# A nanobody against a phosphodiester glycosidase domain

The target is a phosphodiester glycosidase domain-containing protein from Catenulisporales.

Target sequence: MTNTGTGWRLSDADDAGVGYDGEQARRLIGSRFAWATAETWFAADDGRRLGVVTNGARAMVILVNGDDDPGEHLAAFGAEGESCGYILANGQSDTYADRDTVPLDTAGRAVAHLIDHGTWPDDVGVIADRGDPT

Starting nanobody, numbered sequentially rather than by an antibody scheme: QVQLQESGGGLVQAGGSLRLSCAASGTVDNIKRMGWYRQAPGKEREFVAAIILGSFISYADSVKGRFTISRDNAKNTVYLQMNSLKPEDTAVYYCAVNIRFSGGGGEYDYWGQGTQVTVSS

The predicted pose of the binder on its target:
Amino acid sequence: MTNTGTGWRLSDADDAGVGYDGEQARRLIGSRFAWATAETWFAADDGRRLGVVTNGARAMVILVNGDDDPGEHLAAFGAEGESCGYILANGQSDTYADRDTVPLDTAGRAVAHLIDHGTWPDDVGVIADRGDPT
Amino acid sequence: QVQLQESGGGLVQAGGSLRLSCAASGTVDNIKRMGWYRQAPGKEREFVAAIILGSFISYADSVKGRFTISRDNAKNTVYLQMNSLKPEDTAVYYCAVNIRFSGGGGEYDYWGQGTQVTVSS
Repeated sequence: MTNTGTGWRLSDADDAGVGYDGEQARRLIGSRFAWATAETWFAADDGRRLGVVTNGARAMVILVNGDDDPGEHLAAFGAEGESCGYILANGQSDTYADRDTVPLDTAGRAVAHLIDHGTWPDDVGVIADRGDPT
Repeated sequence: QVQLQESGGGLVQAGGSLRLSCAASGTVDNIKRMGWYRQAPGKEREFVAAIILGSFISYADSVKGRFTISRDNAKNTVYLQMNSLKPEDTAVYYCAVNIRFSGGGGEYDYWGQGTQVTVSS
């Protein structure tokens, strides 16, 4: 197996197959164009998928390990309240709890670290996606 | 409390088409993941297609190019357009959703009761 077997590529409809390293992905996520608040997906050669939806200030960041896997997401433990304005690829606006998202700069750094090193940074919260106790 | 209702199943000739719908109702704010699964008699349930958030779409190899998943977030509804149907597509089709993230692979918050699709040769 070579390192190219775990390469990451943009997988949205317009730019499918474009290869990205961590710096390139961070730059894309942090873009200030209107579509930058839209949903962005990357796919790794090993079948992992990484999704980011931003509202310009924060991001929902999801890692999925396969076709039938609920995955995990980045978290800001201790954050309270919720924020709106997360624009999905189909134009729908979502609201997420702030604890289930991270500041945009944190998202960019964490995504870059995952792409370049295969793991999340030690200093970001991660929630394995599981049933809500309520 | 969320209820899922599939519709659109039925009997169709091979080569034909059906469009399945799955409408979510109840206290539904955000749907994170929606998927379609199917189970033929005497077989294990198998993955057909899923959509995560608005644009990440995955298909089982057996249906790629023939089936298309889409969603209407305003109606909390997911669709499965099934074209070029074959007798081996005969099964009960189930939809499943997560309205928030949940743990464990393959685990969804809610499942529908299923709709029968029968493809005659």

All structures and effects described here are computed predictions, and none has been confirmed by experiment.

## CDR2 and CDR3 at the target's strands

The first variant carries I52V in CDR2, where isoleucine rests against target W41 and V64. The replacement leaves predicted binding about where it was, so the starting design remains the reference. Valine keeps W41 but no longer reaches V64, a contact that seems dispensable.

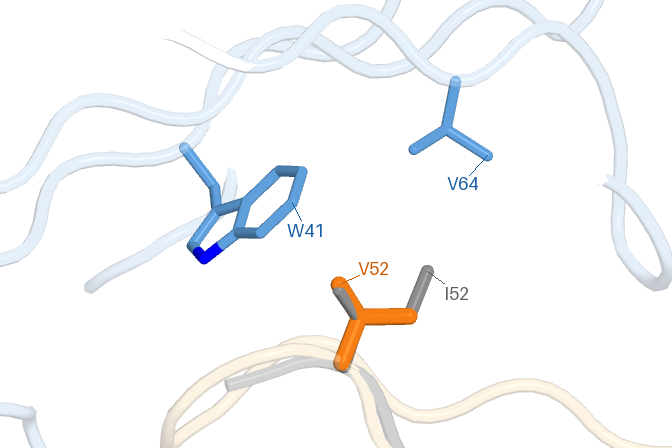
I52V beside target W41 and V64, with the old side chain gray, the new one orange and target residues blue, as in all the close-ups. Dashes in these pictures mark polar contacts in a single prediction; the text follows the consensus of the predictions, so the two can differ.

F101Y and G103N both lie in CDR3, where F101 touches target M60, I62, H73 and D129 and G103 has no lasting partner. The pair yields a binder predicted to grip about as firmly as the reference, which stays. Tyrosine keeps those contacts except I62, asparagine finds no partner, and binder N73 loses its hydrogen bond to target N90. The added polar groups apparently have little to offer.

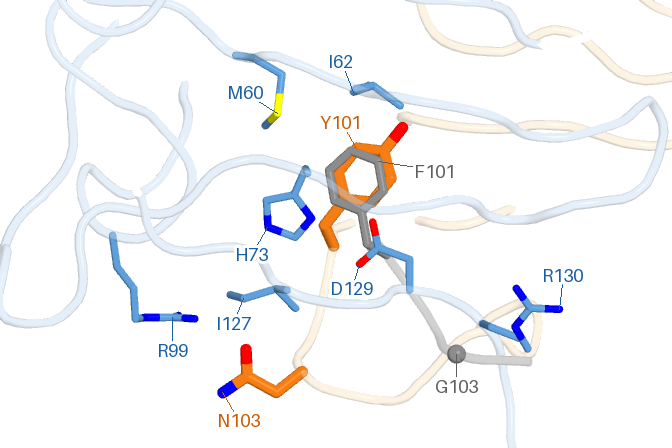
F101Y and G103N near target M60, I62, H73 and D129.

The next variant combines L53Y, at a CDR2 leucine lying against target W41, I62 and L88, with D109W, at a CDR3 aspartate with no regular contact. Together they greatly boost predicted affinity, and this variant becomes the reference. The nanobody settles into a new position, with Y53 also reaching target M60 and W109 lying across target G131, D132 and P133. CDR1 gains contacts with target Q92, D94 and D129. Burying more surface and removing a negative charge near an acidic loop could both help, but this variant cannot divide the credit.

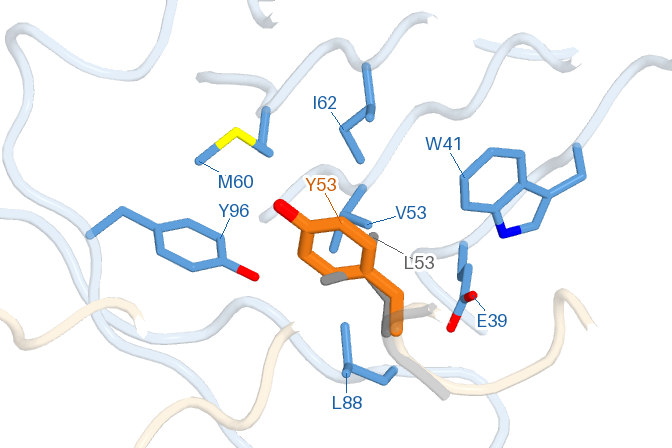
L53Y among target W41, M60, I62 and L88.

## CDR1 and the target's backbone

I31L alters a residue whose backbone hydrogen-bonds to target Q92. The replacement is instructive because it severely impairs predicted binding, and it is dropped. No reliable arrangement of the complex emerges. Leucine could make the same backbone bond, so the contacts do not explain the loss; the branching of isoleucine may help shape the loop.

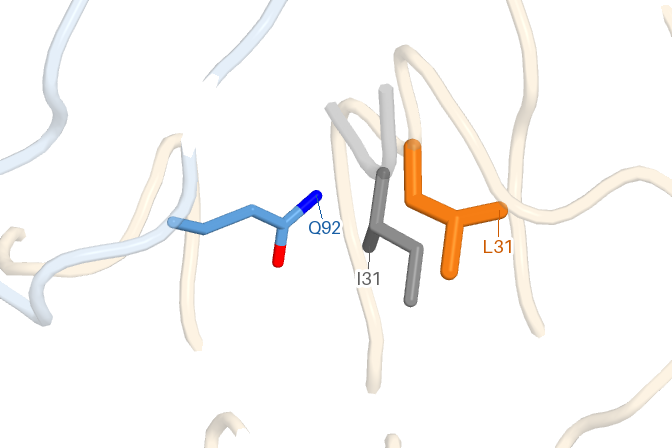
I31L next to target Q92.

I31N revisits that position together with R33Y, which removes an arginine hydrogen-bonded to the backbone of target D69. The resulting binder is predicted to grip far less firmly than the reference and is set aside. It has no dependable placement on the target. Losing the shape of isoleucine or a positive charge beside the target's run of aspartates could each be responsible.

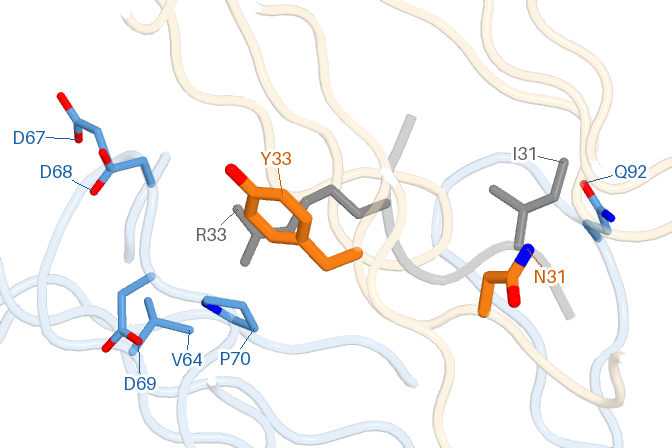
I31N and R33Y with target Q92 and the loop from D67 to P70.

N30M and R33V replace an asparagine that touches target D94 and bonds to the backbone of T95, along with the same arginine. The pair badly compromises predicted affinity and is not kept. The docking is again uncertain. Neither new side chain can donate the hydrogen bond of the old one, a plausible cause, though their effects are not separated.

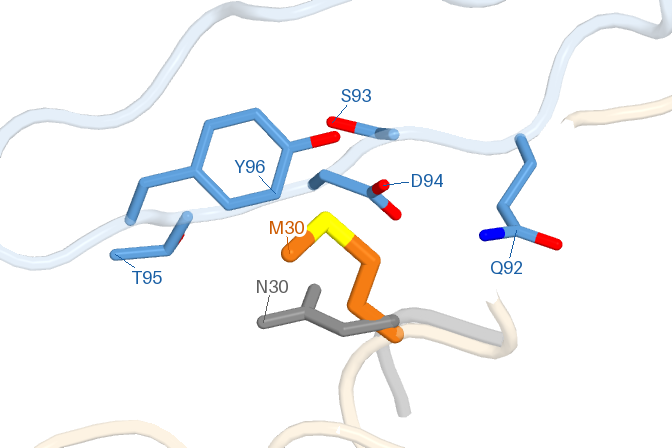
N30M near target D94 and T95, with the variant laid onto the earlier design's pose.

## CDR2 around target W41 and E39

Y53F removes the hydroxyl from the tyrosine lying on target W41, M60, I62 and L88. This small change impairs predicted binding, so tyrosine stays. Phenylalanine retains those neighbors and adds target V53, while binder K32 loses contact with target D129 and binder S58 loses its bond to the backbone of target D67. The hydroxyl has no evident bonding partner, but may influence how the ring, and thus the nanobody, sits.

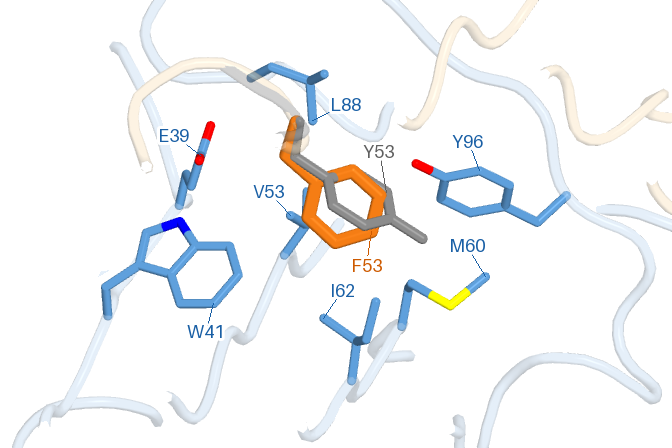
Y53F among target W41, V53, M60, I62 and L88.

F56L changes a ring that rests on target W41, R49 and V64. It yields a binder predicted to grip more firmly, which becomes the reference. Leucine keeps W41 and R49 and gives up V64. A smaller, flexible side chain probably fits this spot more comfortably, even though it touches less.

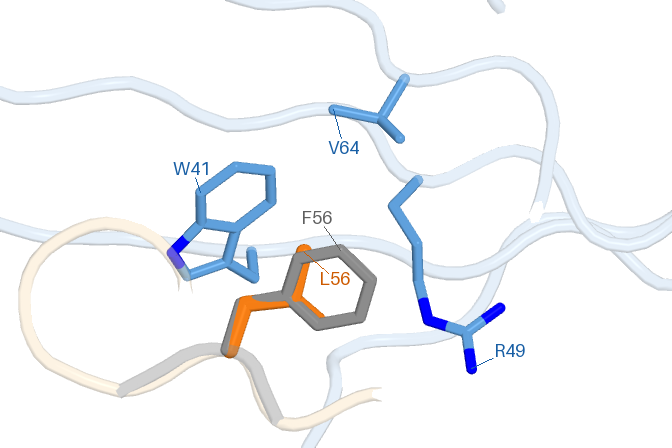
F56L against target W41, R49 and V64.

G54R places a long, charged side chain on a glycine whose backbone bonds to target E39. The replacement sharply reduces predicted affinity and is discarded. Although arginine might be expected to pair with the glutamate, no trustworthy complex forms in the model. The turn may lack room for a side chain, or need a backbone shape that favors glycine.

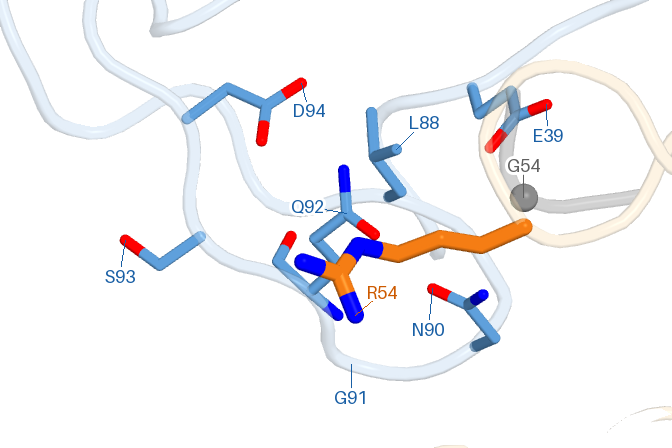
G54R near target E39 and L88, with the variant laid onto the earlier design's pose.

Y53L restores leucine where tyrosine now contacts target W41, I62 and L88, while G104S alters a CDR3 glycine that only grazes target A97 and R99. The combination greatly impairs predicted binding, and the reference stands. Leucine loses L88 and serine finds no stable partner. The nanobody also moves, breaking CDR1 contacts with target Q92 and D94 and the salt bridge from binder R45 to target D132. Either replacement might cause this reseating.

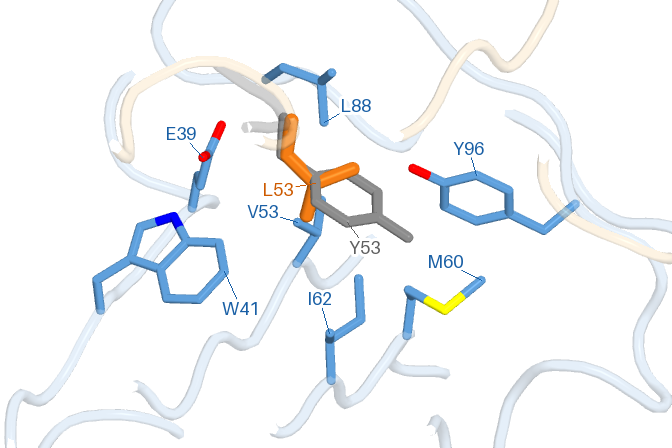
Y53L beside target W41, I62 and L88.

## The target's D129 loop and W41 patch

R100F and E107W exchange charged CDR3 residues for aromatic ones. R100 forms a salt bridge with target D129, while E107 bonds to target R130 but sits close to the like charge of D129. This binder is predicted to grip less firmly than the reference and is not adopted. F100 meets target H73, Y96 and D100, and W107 engages D129 and R130. However, D129 loses its salt bridges to both binder R100 and K32, and binder N30 lets go of target D94 and T95. The new packing apparently fails to repay these losses.

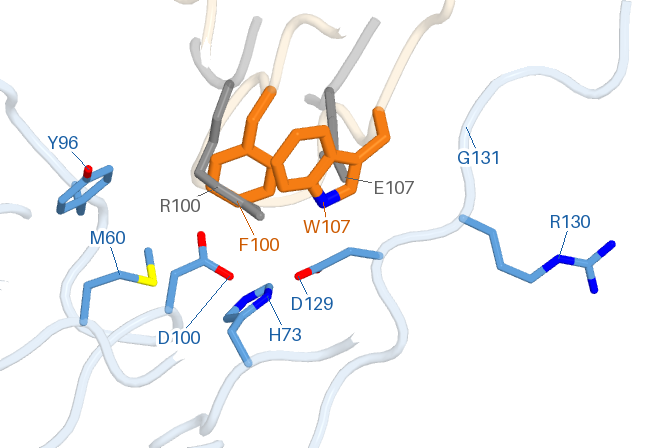
R100F and E107W with target H73, Y96, D100, D129 and R130.

Y53L now appears alone, again removing the ring from target W41, I62 and L88. It heavily compromises predicted affinity, so tyrosine is retained. Leucine holds W41 and L88 but misses I62, and binder W111 leaves target D132. Leucine seems too small to span the patch. This replacement would suffice to explain the loss seen with G104S, and it suggests that tyrosine contributed to the earlier gain with D109W.

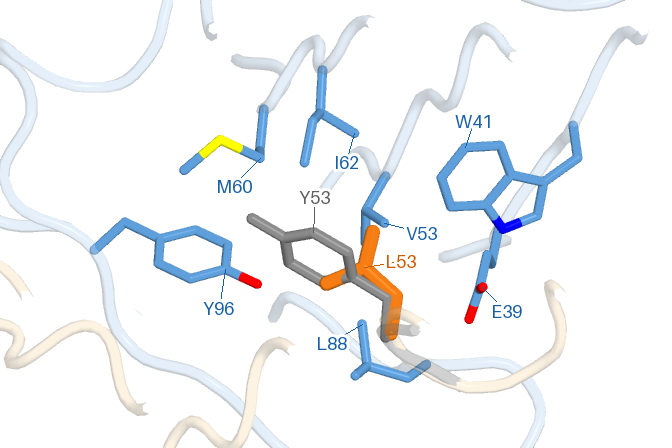
Y53L, made alone, among target W41, I62 and L88.

L56Y puts a ring back where leucine contacts target W41 and R49. The change impairs predicted binding, and leucine stays. Tyrosine reaches target V64, as phenylalanine did, while binder G103 loses its backbone bond to target E82. Both rings fare worse than leucine, which suggests that extra bulk here disturbs the fit elsewhere.

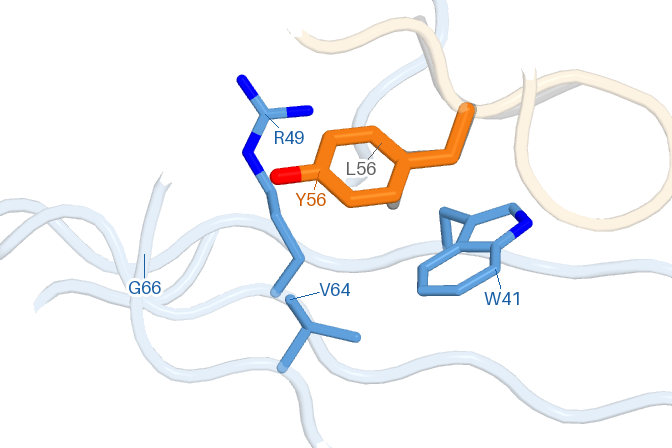
L56Y against target W41, R49 and V64.

## Loop backbones and polar contacts

G54M and G103L replace glycines whose backbones bond to target E39 and E82, respectively. They yield a binder predicted to grip far less firmly, and neither is carried forward. The model finds no convincing placement. The result agrees with G54R in suggesting that position 54 has little room, though G103L may share the blame.

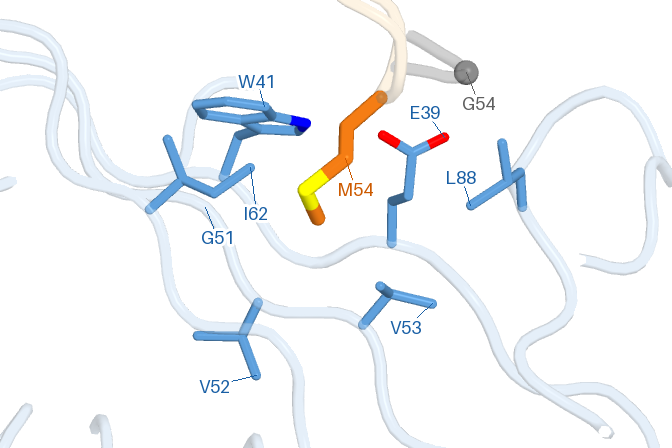
G54M near target E39, W41 and L88.

Y108F trims a CDR3 tyrosine that only brushes target R130. The replacement essentially spares predicted affinity, and the reference is unchanged. Phenylalanine makes no persistent contact, so the hydroxyl probably matters little at this edge of the interface.

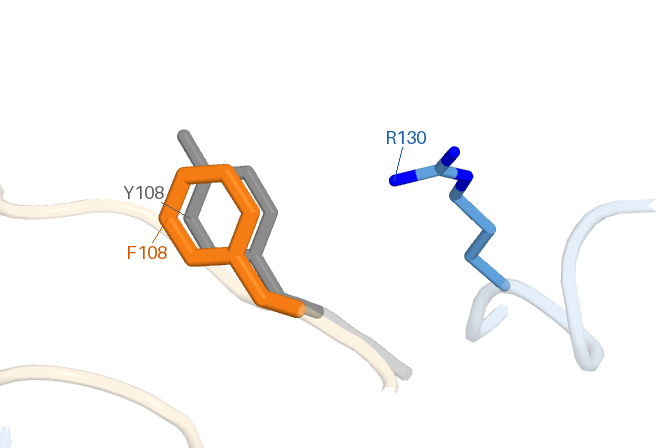
Y108F near target R130.

N30R and R100N swap residue types between CDR1, where N30 engages target D94 and T95, and CDR3, where R100 pairs with target D129. The exchange severely impairs predicted binding and is rejected. No well-defined complex remains. Net charge is unchanged, so the placement of the charged and hydrogen-bonding groups likely matters, although neither replacement is tested alone.

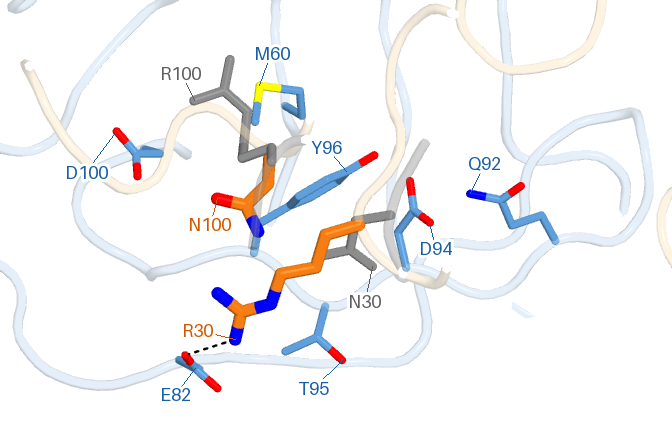
N30R and R100N near target D94, T95, Y96 and D100.

## The assembled interface

The best design carries L53Y, F56L and D109W. It has a confidently modelled interface and is predicted to bind far better than the starting nanobody.

Final sequence: QVQLQESGGGLVQAGGSLRLSCAASGTVDNIKRMGWYRQAPGKEREFVAAIIYGSLISYADSVKGRFTISRDNAKNTVYLQMNSLKPEDTAVYYCAVNIRFSGGGGEYWYWGQGTQVTVSS

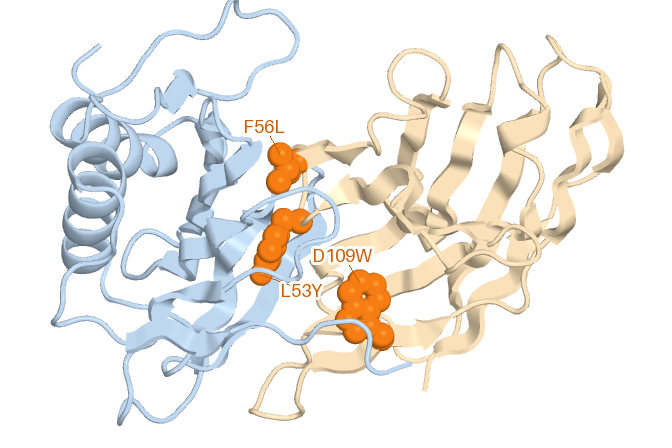
The final complex, with the target pale blue, the binder pale orange and the side chains that differ from the start as orange spheres.

The predictions favor a binder whose CDR2 covers the target's nonpolar patch of W41, I62 and L88 with tyrosine at position 53, where phenylalanine is poorer and leucine much poorer. Beside it, they prefer a compact leucine at 56 to an aromatic ring, and glycine at 54, whose backbone bonds to target E39. Tryptophan at 109 covers target G131 to P133, though its contribution is never isolated.

Around this core, the models favor keeping binder N30 and I31 against the target strand from Q92 to T95, binder R33 by the acidic loop at target D69, and binder K32 and R100 paired with target D129. Of these, only I31 is tested alone. Conservative changes at binder positions 52, 101 and 108 appear tolerated. The changes to avoid are bulk at 54, reshaping CDR1, and trading salt bridges or hydrogen bonds for extra nonpolar contact.